# Designing a minibinder against an HK97 gp10 family phage protein

A binder for this site must cover greasy side chains spread over neighbouring helices while accommodating the charged residues around them. The target is an HK97 gp10 family phage protein from Atopobium, possibly a single domain of it. All structures and binding changes here were computed from a model of each complex, not measured.

Target sequence: MRVVHQFGGVSIKELERRGDNALQAACFVTAENALSDCKPNIPYLNGDLIGSGKTKPGQTDCEIMWGTDDDTAKYARYQYYTKGLTHPKQGSDHWFEKTRAVRKDAWGKIFAQKAKEMMG

Starting binder: MSKEEIEEFVYSNPEIKEEERKELLERAEEFLEELEEIKEEISDVEELIEEAIDIIEDYLEEASERDVEFARALMRVFLKILKNLLKKR

This is the structural model for those sequences.
């Protein structure tokens, strides 16, 4: 397609692609780091809960999920939302929020650094 | 984007607090003003884009000191504003 390349669709579409790619990558890299940071705070029985953690990248966000099958999902919800449980090896309820309380500044820096790398 | 459209888009970020939405709106209005200034000074679209990206990066550095959700929301809003301004050209 021949459109005016100085202000035509090609240049504007490349900006859209650069910005969208940068946002997506920054979200993904930050979410992967957050998933890893959560591991010490996740209750440990046999490792199934920790091992069920995955990211699901979107265009403008990235989800972090635990409990990808029915049995692990029920266990994840129980462990996450039930306060007062004993976790003799490691972990807590609401492990994402507790991890974020300590790591949110680092996650912000990771996000910005990756976004700048991809836009630059 | 009109001021009303920016406000609607800012308030479509449910993951950030009301106080943060108000701050994001202020930053978005500042960004739009800066874009209008450089649009009058820079006629080359590619040069305008690169200057706008530099401005976004400066705002992102400041936003990263808040938290990642604020930085993400800011980036979404600012890219939208820039895309809309460029489509009007």
């Amino acid at each position: 397609m021949r459109v005016v390349h100085q202000f035509g669709g090609v240049s504007i579409k490349e900006l859209e692609r650069r910005g969208d790619n940068a946002l997506q990558a920054a979200c993904f890299v930050t979410a992967e780091n957050a998933l890893s940071d959560c591991k010490p705070n996740i209750p440990y029985l046999n490792g199934d809960l920790i091992g069920s953690g995955k990211t699901k990248p979107g265009q403008t966000d990235c989800e972090i999920m635990w409990g990808t099958d029915d049995d692990t999902a029920k266990y994840a919800r129980y462990q996450y939302y039930t306060k007062g449980l004993t976790h003799p090896k490691q972990g807590s309820d609401h492990w994402f929020e507790k991890t974020r309380a300590v790591r949110k500044d680092a996650w912000g820096k990771i996000f910005a650094q990756k976004a700048k790398e991809m836009m630059g | 984007m009109s001021k009303e459209e920016i406000e609607e888009f800012v308030y479509s970020n449910p993951e950030i607090k009301e106080e943060e939405r108000k701050e994001l709106l202020e930053r978005a209005e500042e960004f739009l003003e800066e874009l209008e200034e450089i649009k009058e000074e820079i006629s080359d679209v590619e040069e305008l884009i690169e200057e706008a990206i530099d401005i976004i990066e400066d705002y992102l550095e400041e936003a990263s000191e808040r938290d990642v959700e604020f930085a993400r929301a800011l980036m979404r809003v600012f890219l939208k504003i820039l895309k809309n301004l460029l489509k009007k050209r």

The 89-residue binder met the target through its helices 3 and 4. Each step mutated the current lead, initially this starting design.

## 1. Positions 56, 60, 75 and 82

Ile56→Met, Leu60→Met, Met75→Leu and Leu82→Ile came together. Ile56 had touched target Met119, Leu60 had grazed the area around target Phe111, and Leu82 had met target Leu15. Met75 had spanned target Ala22, Leu23, Phe111, Ala115 and Met119.

The set was a predicted loss for binding. Met60 packed on target Phe111 and Ala112, but Leu75 kept only target Leu23 and Phe111. Branched leucine may lack the reach of flexible methionine.

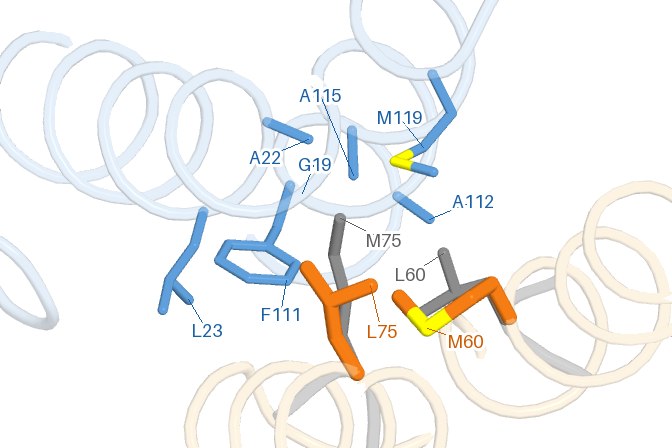
Met75→Leu and Leu60→Met near target Leu23, Phe111 and Met119, with old side chains gray, new ones orange and target residues blue. The close-ups each come from a single predicted structure, whose polar contacts are dashed; the text counts only contacts that most of the models share.

## 2. Positions 45 and 87

Val45→Met and Lys87→Arg replaced residues with no steady target contact. Predicted binding was on par with the current lead. Arg87 reached target Ile12 and formed a salt bridge with target Glu16, but such exposed charge pairs may add little.

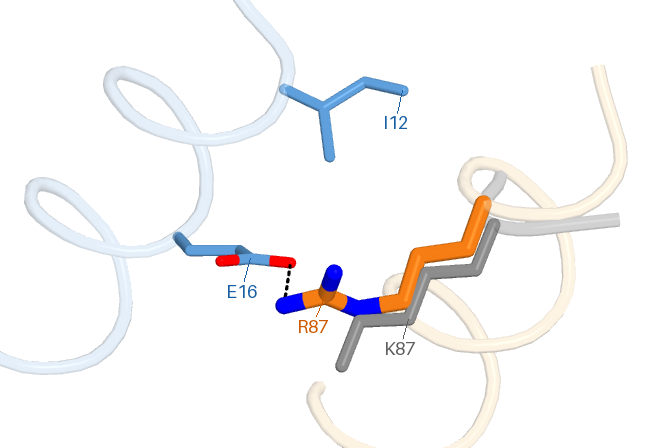
Lys87→Arg beside target Ile12 and Glu16.

## 3. Positions 72 and 83

Arg72→Val came with Lys83→Arg. Arg72 had lain against target Cys27 and Phe111 and hydrogen-bonded to the target's Thr60 backbone. Lys83 had touched target Glu16 and paired with target Asp20.

The modelled complex was about as tight as the lead's. Val72 kept only target Phe111, and the Asp20 bridge vanished. Binder Arg76 took over the backbone bond and binder Glu69 paired with target Arg100, perhaps compensating.

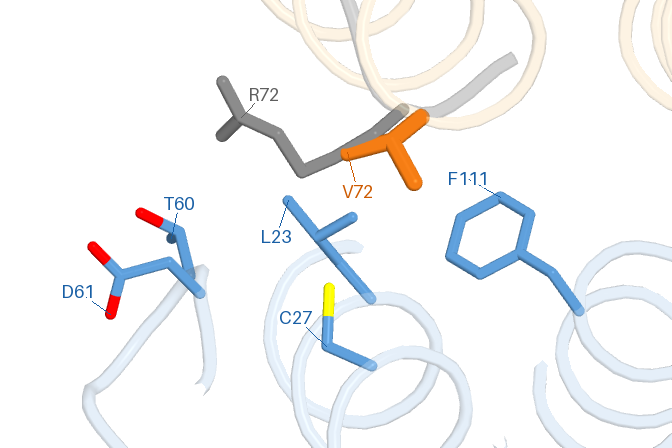
Arg72→Val near target Cys27, Thr60 and Phe111.

## 4. Positions 50 and 52

Glu50→Asp shortened the partner of target Arg18, and Ala52→Gly changed a residue without steady contact. Against the lead, the pair was predicted to bind better and was carried forward. Asp50 kept the salt bridge, and binder Ile53 now packed on Arg18 too. The shorter acid may have drawn the arginine closer, although neither mutation was tried alone.

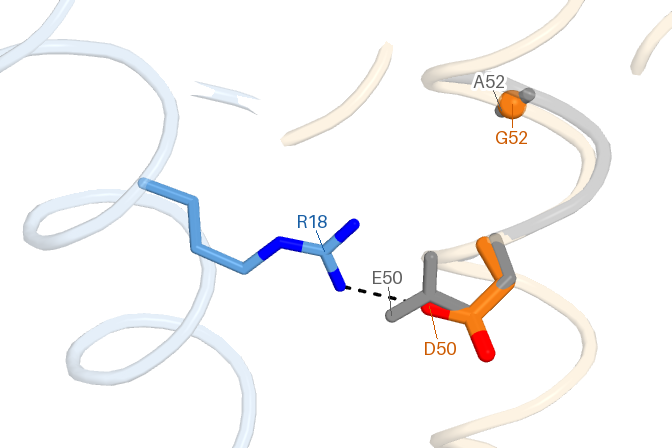
Glu50→Asp and Ala52→Gly with target Arg18.

## 5. Positions 65, 75 and 82

This step combined Glu65→Thr, Met75→Tyr and Leu82→Val. Glu65 had brushed target Asp105, Met75 had filled the central hydrophobic patch, and Leu82 had touched target Leu15.

Predicted binding fell sharply, and the binder could not be placed reliably. A rigid tyrosine ring may not fit where methionine did, though the other mutations could share the blame.

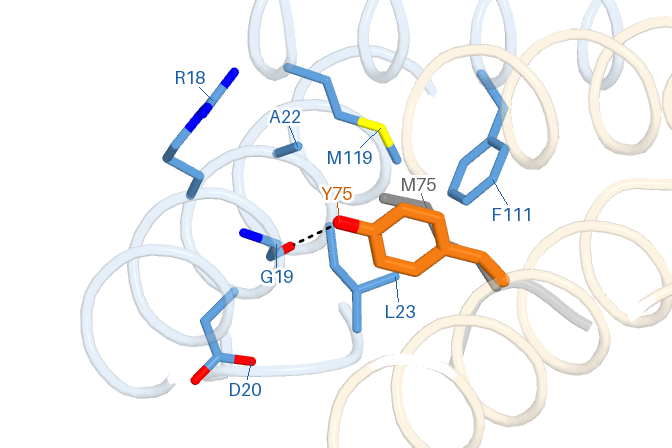
Met75→Tyr among target Ala22, Leu23, Phe111 and Met119.

## 6. Positions 45, 71 and 76

Val45→Asp, Ala71→Gly and Arg76→Lys altered residues resting on the target's Phe7 and Ser11, its Phe111 and its Thr60, respectively. The computed outcome was an improvement, and the variant became the lead.

Asp45 stayed on target Ser11, Lys76 stayed on target Thr60, and Gly71 only skimmed target Phe111. Aspartate suits a serine neighbour and the start of a helix, but the contacts did not single out a cause.

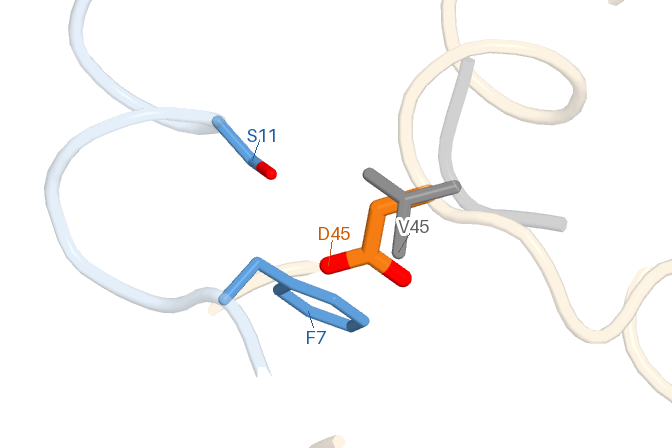
Val45→Asp near target Phe7 and Ser11.

## 7. Positions 45, 50, 71 and 83

Asp45→Ser, Asp50→Trp, Gly71→Leu and Lys83→Arg were combined. Asp45 had touched target Ser11, Gly71 had skimmed target Phe111, and Asp50 and Lys83 had paired with target Arg18 and Asp20.

The set was a large predicted loss. Both salt bridges and the Ser11 contact disappeared. Trp50 and Leu71 added packing, but binder Ile53 left target Arg18 and Met119, suggesting that the bulk disturbed the fit.

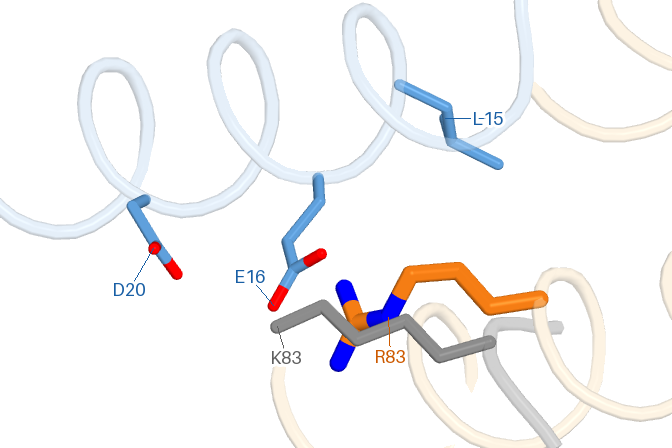
Lys83→Arg beside target Leu15, Glu16 and Asp20.

## 8. Positions 51 and 57

Glu51→Lys changed a residue without steady contact, and Glu57→Leu replaced one lying against target Lys116. Binding was expected to match the lead's. Leu57 covered target Ala115, Lys116 and Met119, but binder Glu61 lost its bridge to Lys116, so the effects may have cancelled.

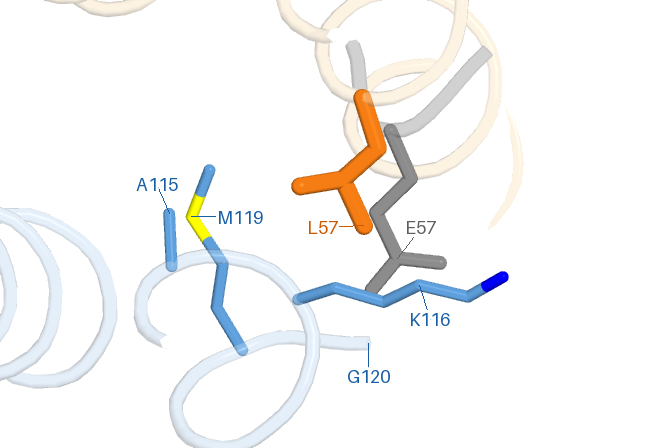
Glu57→Leu with target Ala115, Lys116 and Met119.

## 9. Positions 53 and 56

Ile53→Val and Ile56→Phe changed two neighbours of target Met119; Ile53 had also reached target Leu15 and Arg18. The modelled complex was less tight than the lead's. Val53 kept only Met119, and Phe56 hardly met it. Valine was probably too short to span the two target helices.

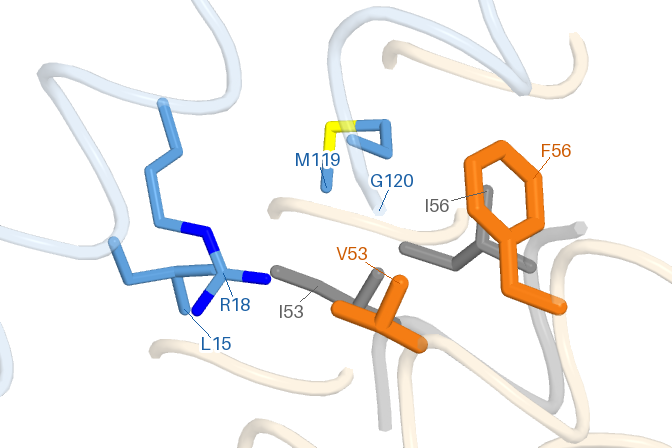
Ile53→Val and Ile56→Phe near target Leu15, Arg18 and Met119.

## 10. Positions 50 and 64

Asp50→Glu restored the original partner of target Arg18, while Ser64→Ala changed a residue touching target Lys109. The pair was predicted to bind about as well as the lead. Glu50 kept the bridge and Ala64 settled on target Gly108, so either acid appeared workable.

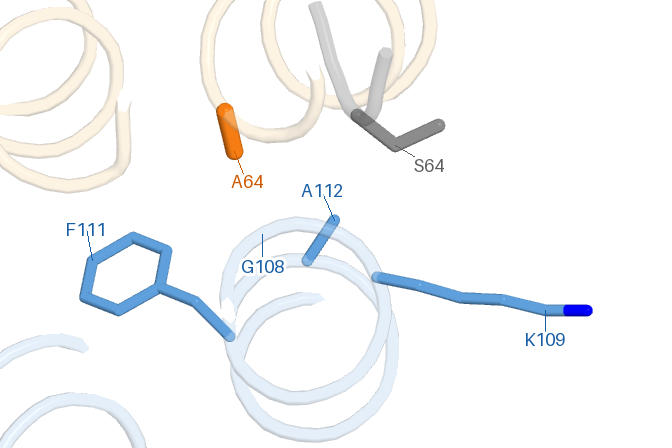
Ser64→Ala near target Gly108 and Lys109.

## 11. Positions 49, 50 and 64

Ile49→Thr joined Asp50→Glu and Ser64→Ala. Ile49 had packed on target Ser11 and Leu15, while the other two had met target Arg18 and Lys109.

Predicted binding dropped steeply. The pose shifted, with Thr49 on target Phe7, Glu50 on target Gln6 and Ala64 on target Phe111 and Ala112. Only Thr49 distinguished this variant from step 10, suggesting that isoleucine's larger nonpolar side chain helped hold the binder in register.

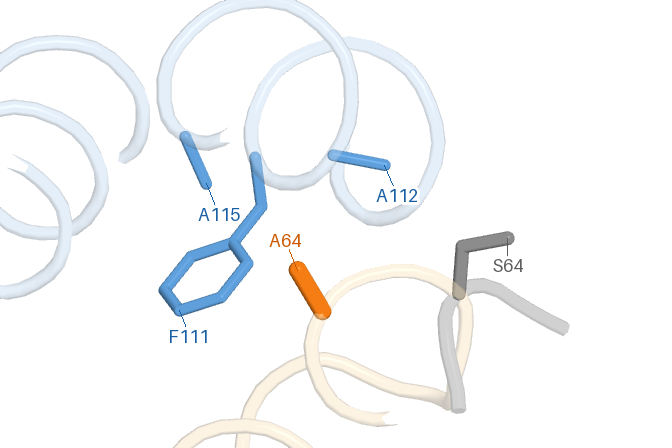
Ser64→Ala near target Phe111 and Ala112, with the old binder laid onto the new pose.

## 12. Positions 34, 49, 50 and 57

Glu34→Ile, away from the interface, accompanied Ile49→Thr, Asp50→Glu and Glu57→Leu. Those three positions had contacted the target's Ser11 and Leu15, its Arg18 and its Lys116, respectively.

The computed result was a decline. The pose shifted again, leaving Thr49 and Glu50 just grazing target His5 and Gly8. Threonine was again the likely cause.

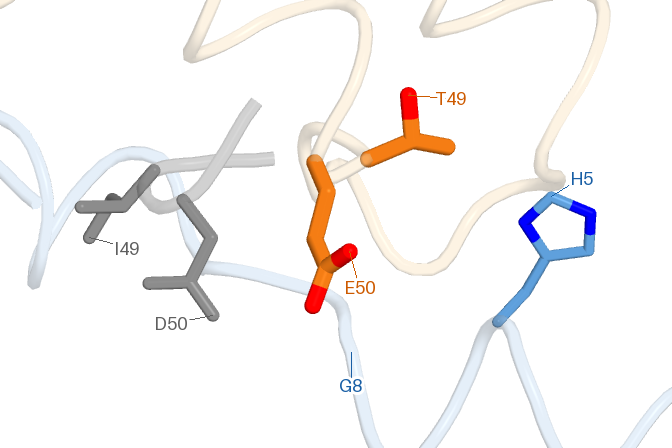
Ile49→Thr and Asp50→Glu near target His5 and Gly8, with the old binder laid onto the new pose.

## 13. Positions 9, 66, 70 and 82

Phe9→Leu, Arg66→Lys, Phe70→Tyr and Leu82→Phe came together. Phe9 and Phe70 had lacked steady contacts, Arg66 had brushed target Lys104 and Gly108, and Leu82 had packed on target Leu15.

The set was a predicted gain and became the lead. Phe82 stayed on target Leu15 as binder Ile49 left it, and binder Leu60 gained target Ala112. The ring may cover Leu15 better, though its effect was not isolated.

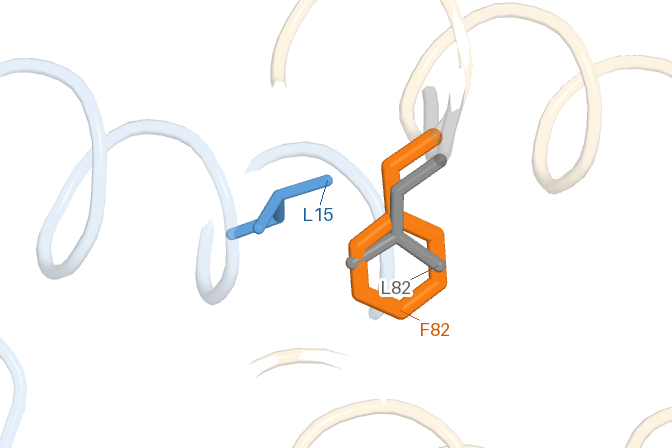
Leu82→Phe against target Leu15.

## 14. Positions 79 and 86

Leu79→Phe enlarged the residue over target Gly19, and Leu86→Ala trimmed the one on target Ile12 and Leu15. The binder was predicted to be looser than the lead. Phe79 added target Met119, but Ala86 touched only target Val10, and binder Asp45 lost its hydrogen bond to target Ser11. Uncovering Ile12 and Leu15 probably loosened this end.

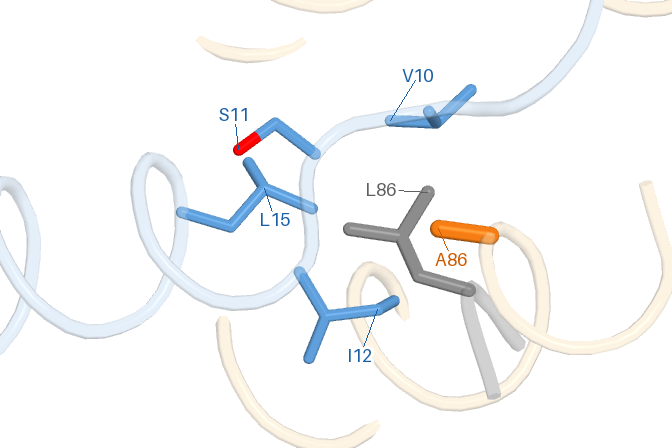
Leu86→Ala near target Val10, Ile12 and Leu15.

## 15. Positions 57, 60 and 82

This step combined Glu57→Leu, Leu60→Ala and Phe82→Leu. The old residues had touched the target's Lys116, its Phe111 and Ala112, and its Leu15, respectively.

The modelled complex was weaker than the lead's. Leu57 spread out as in step 8 and Leu82 kept target Leu15, but Ala60 had no steady contact. Lost bulk at 60 or 82 plausibly explained the decline.

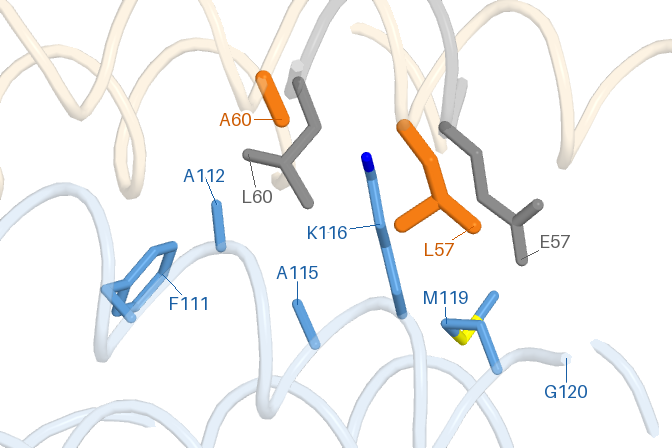
Glu57→Leu and Leu60→Ala near target Phe111, Ala112 and Lys116.

## 16. Positions 64, 67 and 86

Ser64→Arg, Asp67→Glu and Leu86→Ile were made together. Ser64 had met target Lys109, loop residue Asp67 had paired with target Arg100, and Leu86 had covered target Ile12 and Leu15.

The variant was predicted to bind far worse, with no dependable docking arrangement. A bulky cation beside target Lys109 is one possible explanation.

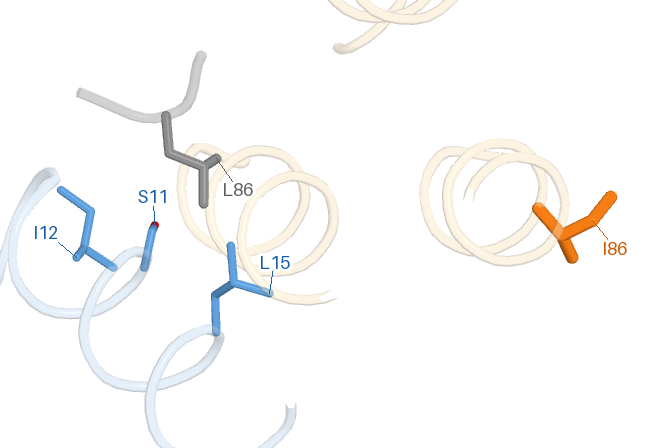
Leu86→Ile near target Ile12 and Leu15, with the variant laid onto the earlier design's pose.

## 17. Positions 71 and 83

Gly71→Tyr replaced a residue skimming target Phe111, and Lys83→Ile replaced the partner of target Asp20. Predicted binding went down. Ile83 still touched target Leu15 and Glu16 but could not form the bridge. Tyr71 met target Gly108, Phe111 and Ala112 while binder Leu60 and Ser64 lost contacts, suggesting crowding.

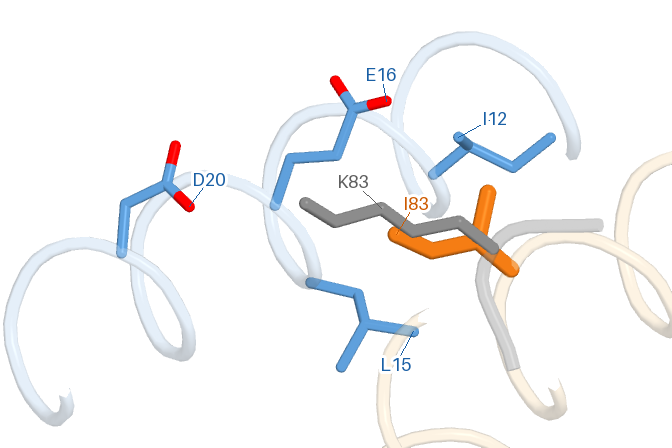
Lys83→Ile beside target Leu15, Glu16 and Asp20.

## 18. Positions 45, 60, 75 and 82

Asp45→Pro, Leu60→Ile, Met75→Gln and Phe82→Gln were combined. Asp45 had hydrogen-bonded to target Ser11, and the others had covered hydrophobic surface, including target Phe111 and Leu15.

The computed outcome was a large decline, with no trustworthy pose. Burying two polar amides against greasy residues was probably costly.

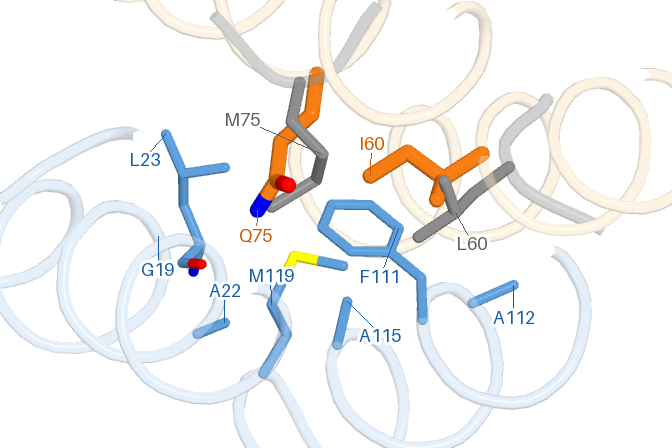
Met75→Gln and Leu60→Ile near target Leu23, Phe111 and Met119, with the variant laid onto the earlier design's pose.

## 19. Positions 57 and 72

Glu57→Leu changed the neighbour of target Lys116. Arg72→Asn replaced a residue touching target Cys27, Asp61, Phe111 and the Thr60 backbone.

The pair was a large predicted loss. Asn72 kept only target Phe111, and binder Glu61 lost its bridge to target Lys116. Leu57 and Val72 had each appeared in neutral variants, so lost contacts alone did not explain this. Asparagine may suit Phe111 poorly, being polar and a weak helix former.

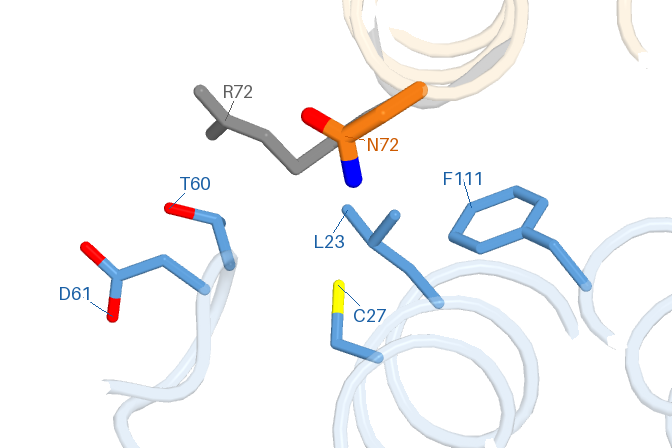
Arg72→Asn near target Cys27, Thr60, Asp61 and Phe111.

## What the target wants

The best design came from step 13 and carried the mutations of steps 4, 6 and 13. It had a confidently modelled interface and was predicted to bind far better than the start.

Final binder: MSKEEIEELVYSNPEIKEEERKELLERAEEFLEELEEIKEEISDDEELIDEGIDIIEDYLEEASEKDVEYGRALMKVFLKIFKNLLKKR

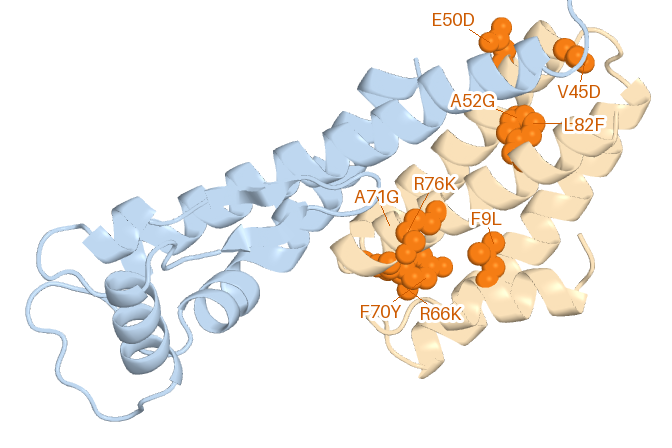
The final complex, with the target pale blue, the binder pale orange and side chains that differ from the start as orange spheres.

The predictions favored a well-fitted hydrophobic core, although most evidence came from combined mutations. Flexible Met75 covered the patch around target Leu23, Phe111 and Met119, flanked by binder Ile53 and Leu60. Binder Phe82 and Leu86 covered target Leu15, with Leu86 also reaching target Ile12. The clearest single-position preference was for isoleucine over threonine at binder position 49.

Around the rim, the favored design had Asp45 on target Ser11, acids at 50, 61 and 67 facing target Arg18, Lys116 and Arg100, and Lys83 facing target Asp20. Binder Arg72 combined packing with a bond to the target's Thr60 backbone.

The predictions argued against polar or much smaller residues in the core, replacing Met75, asparagine at 72, and bulk at 64 or 71. Extra contacts did not by themselves improve predicted binding.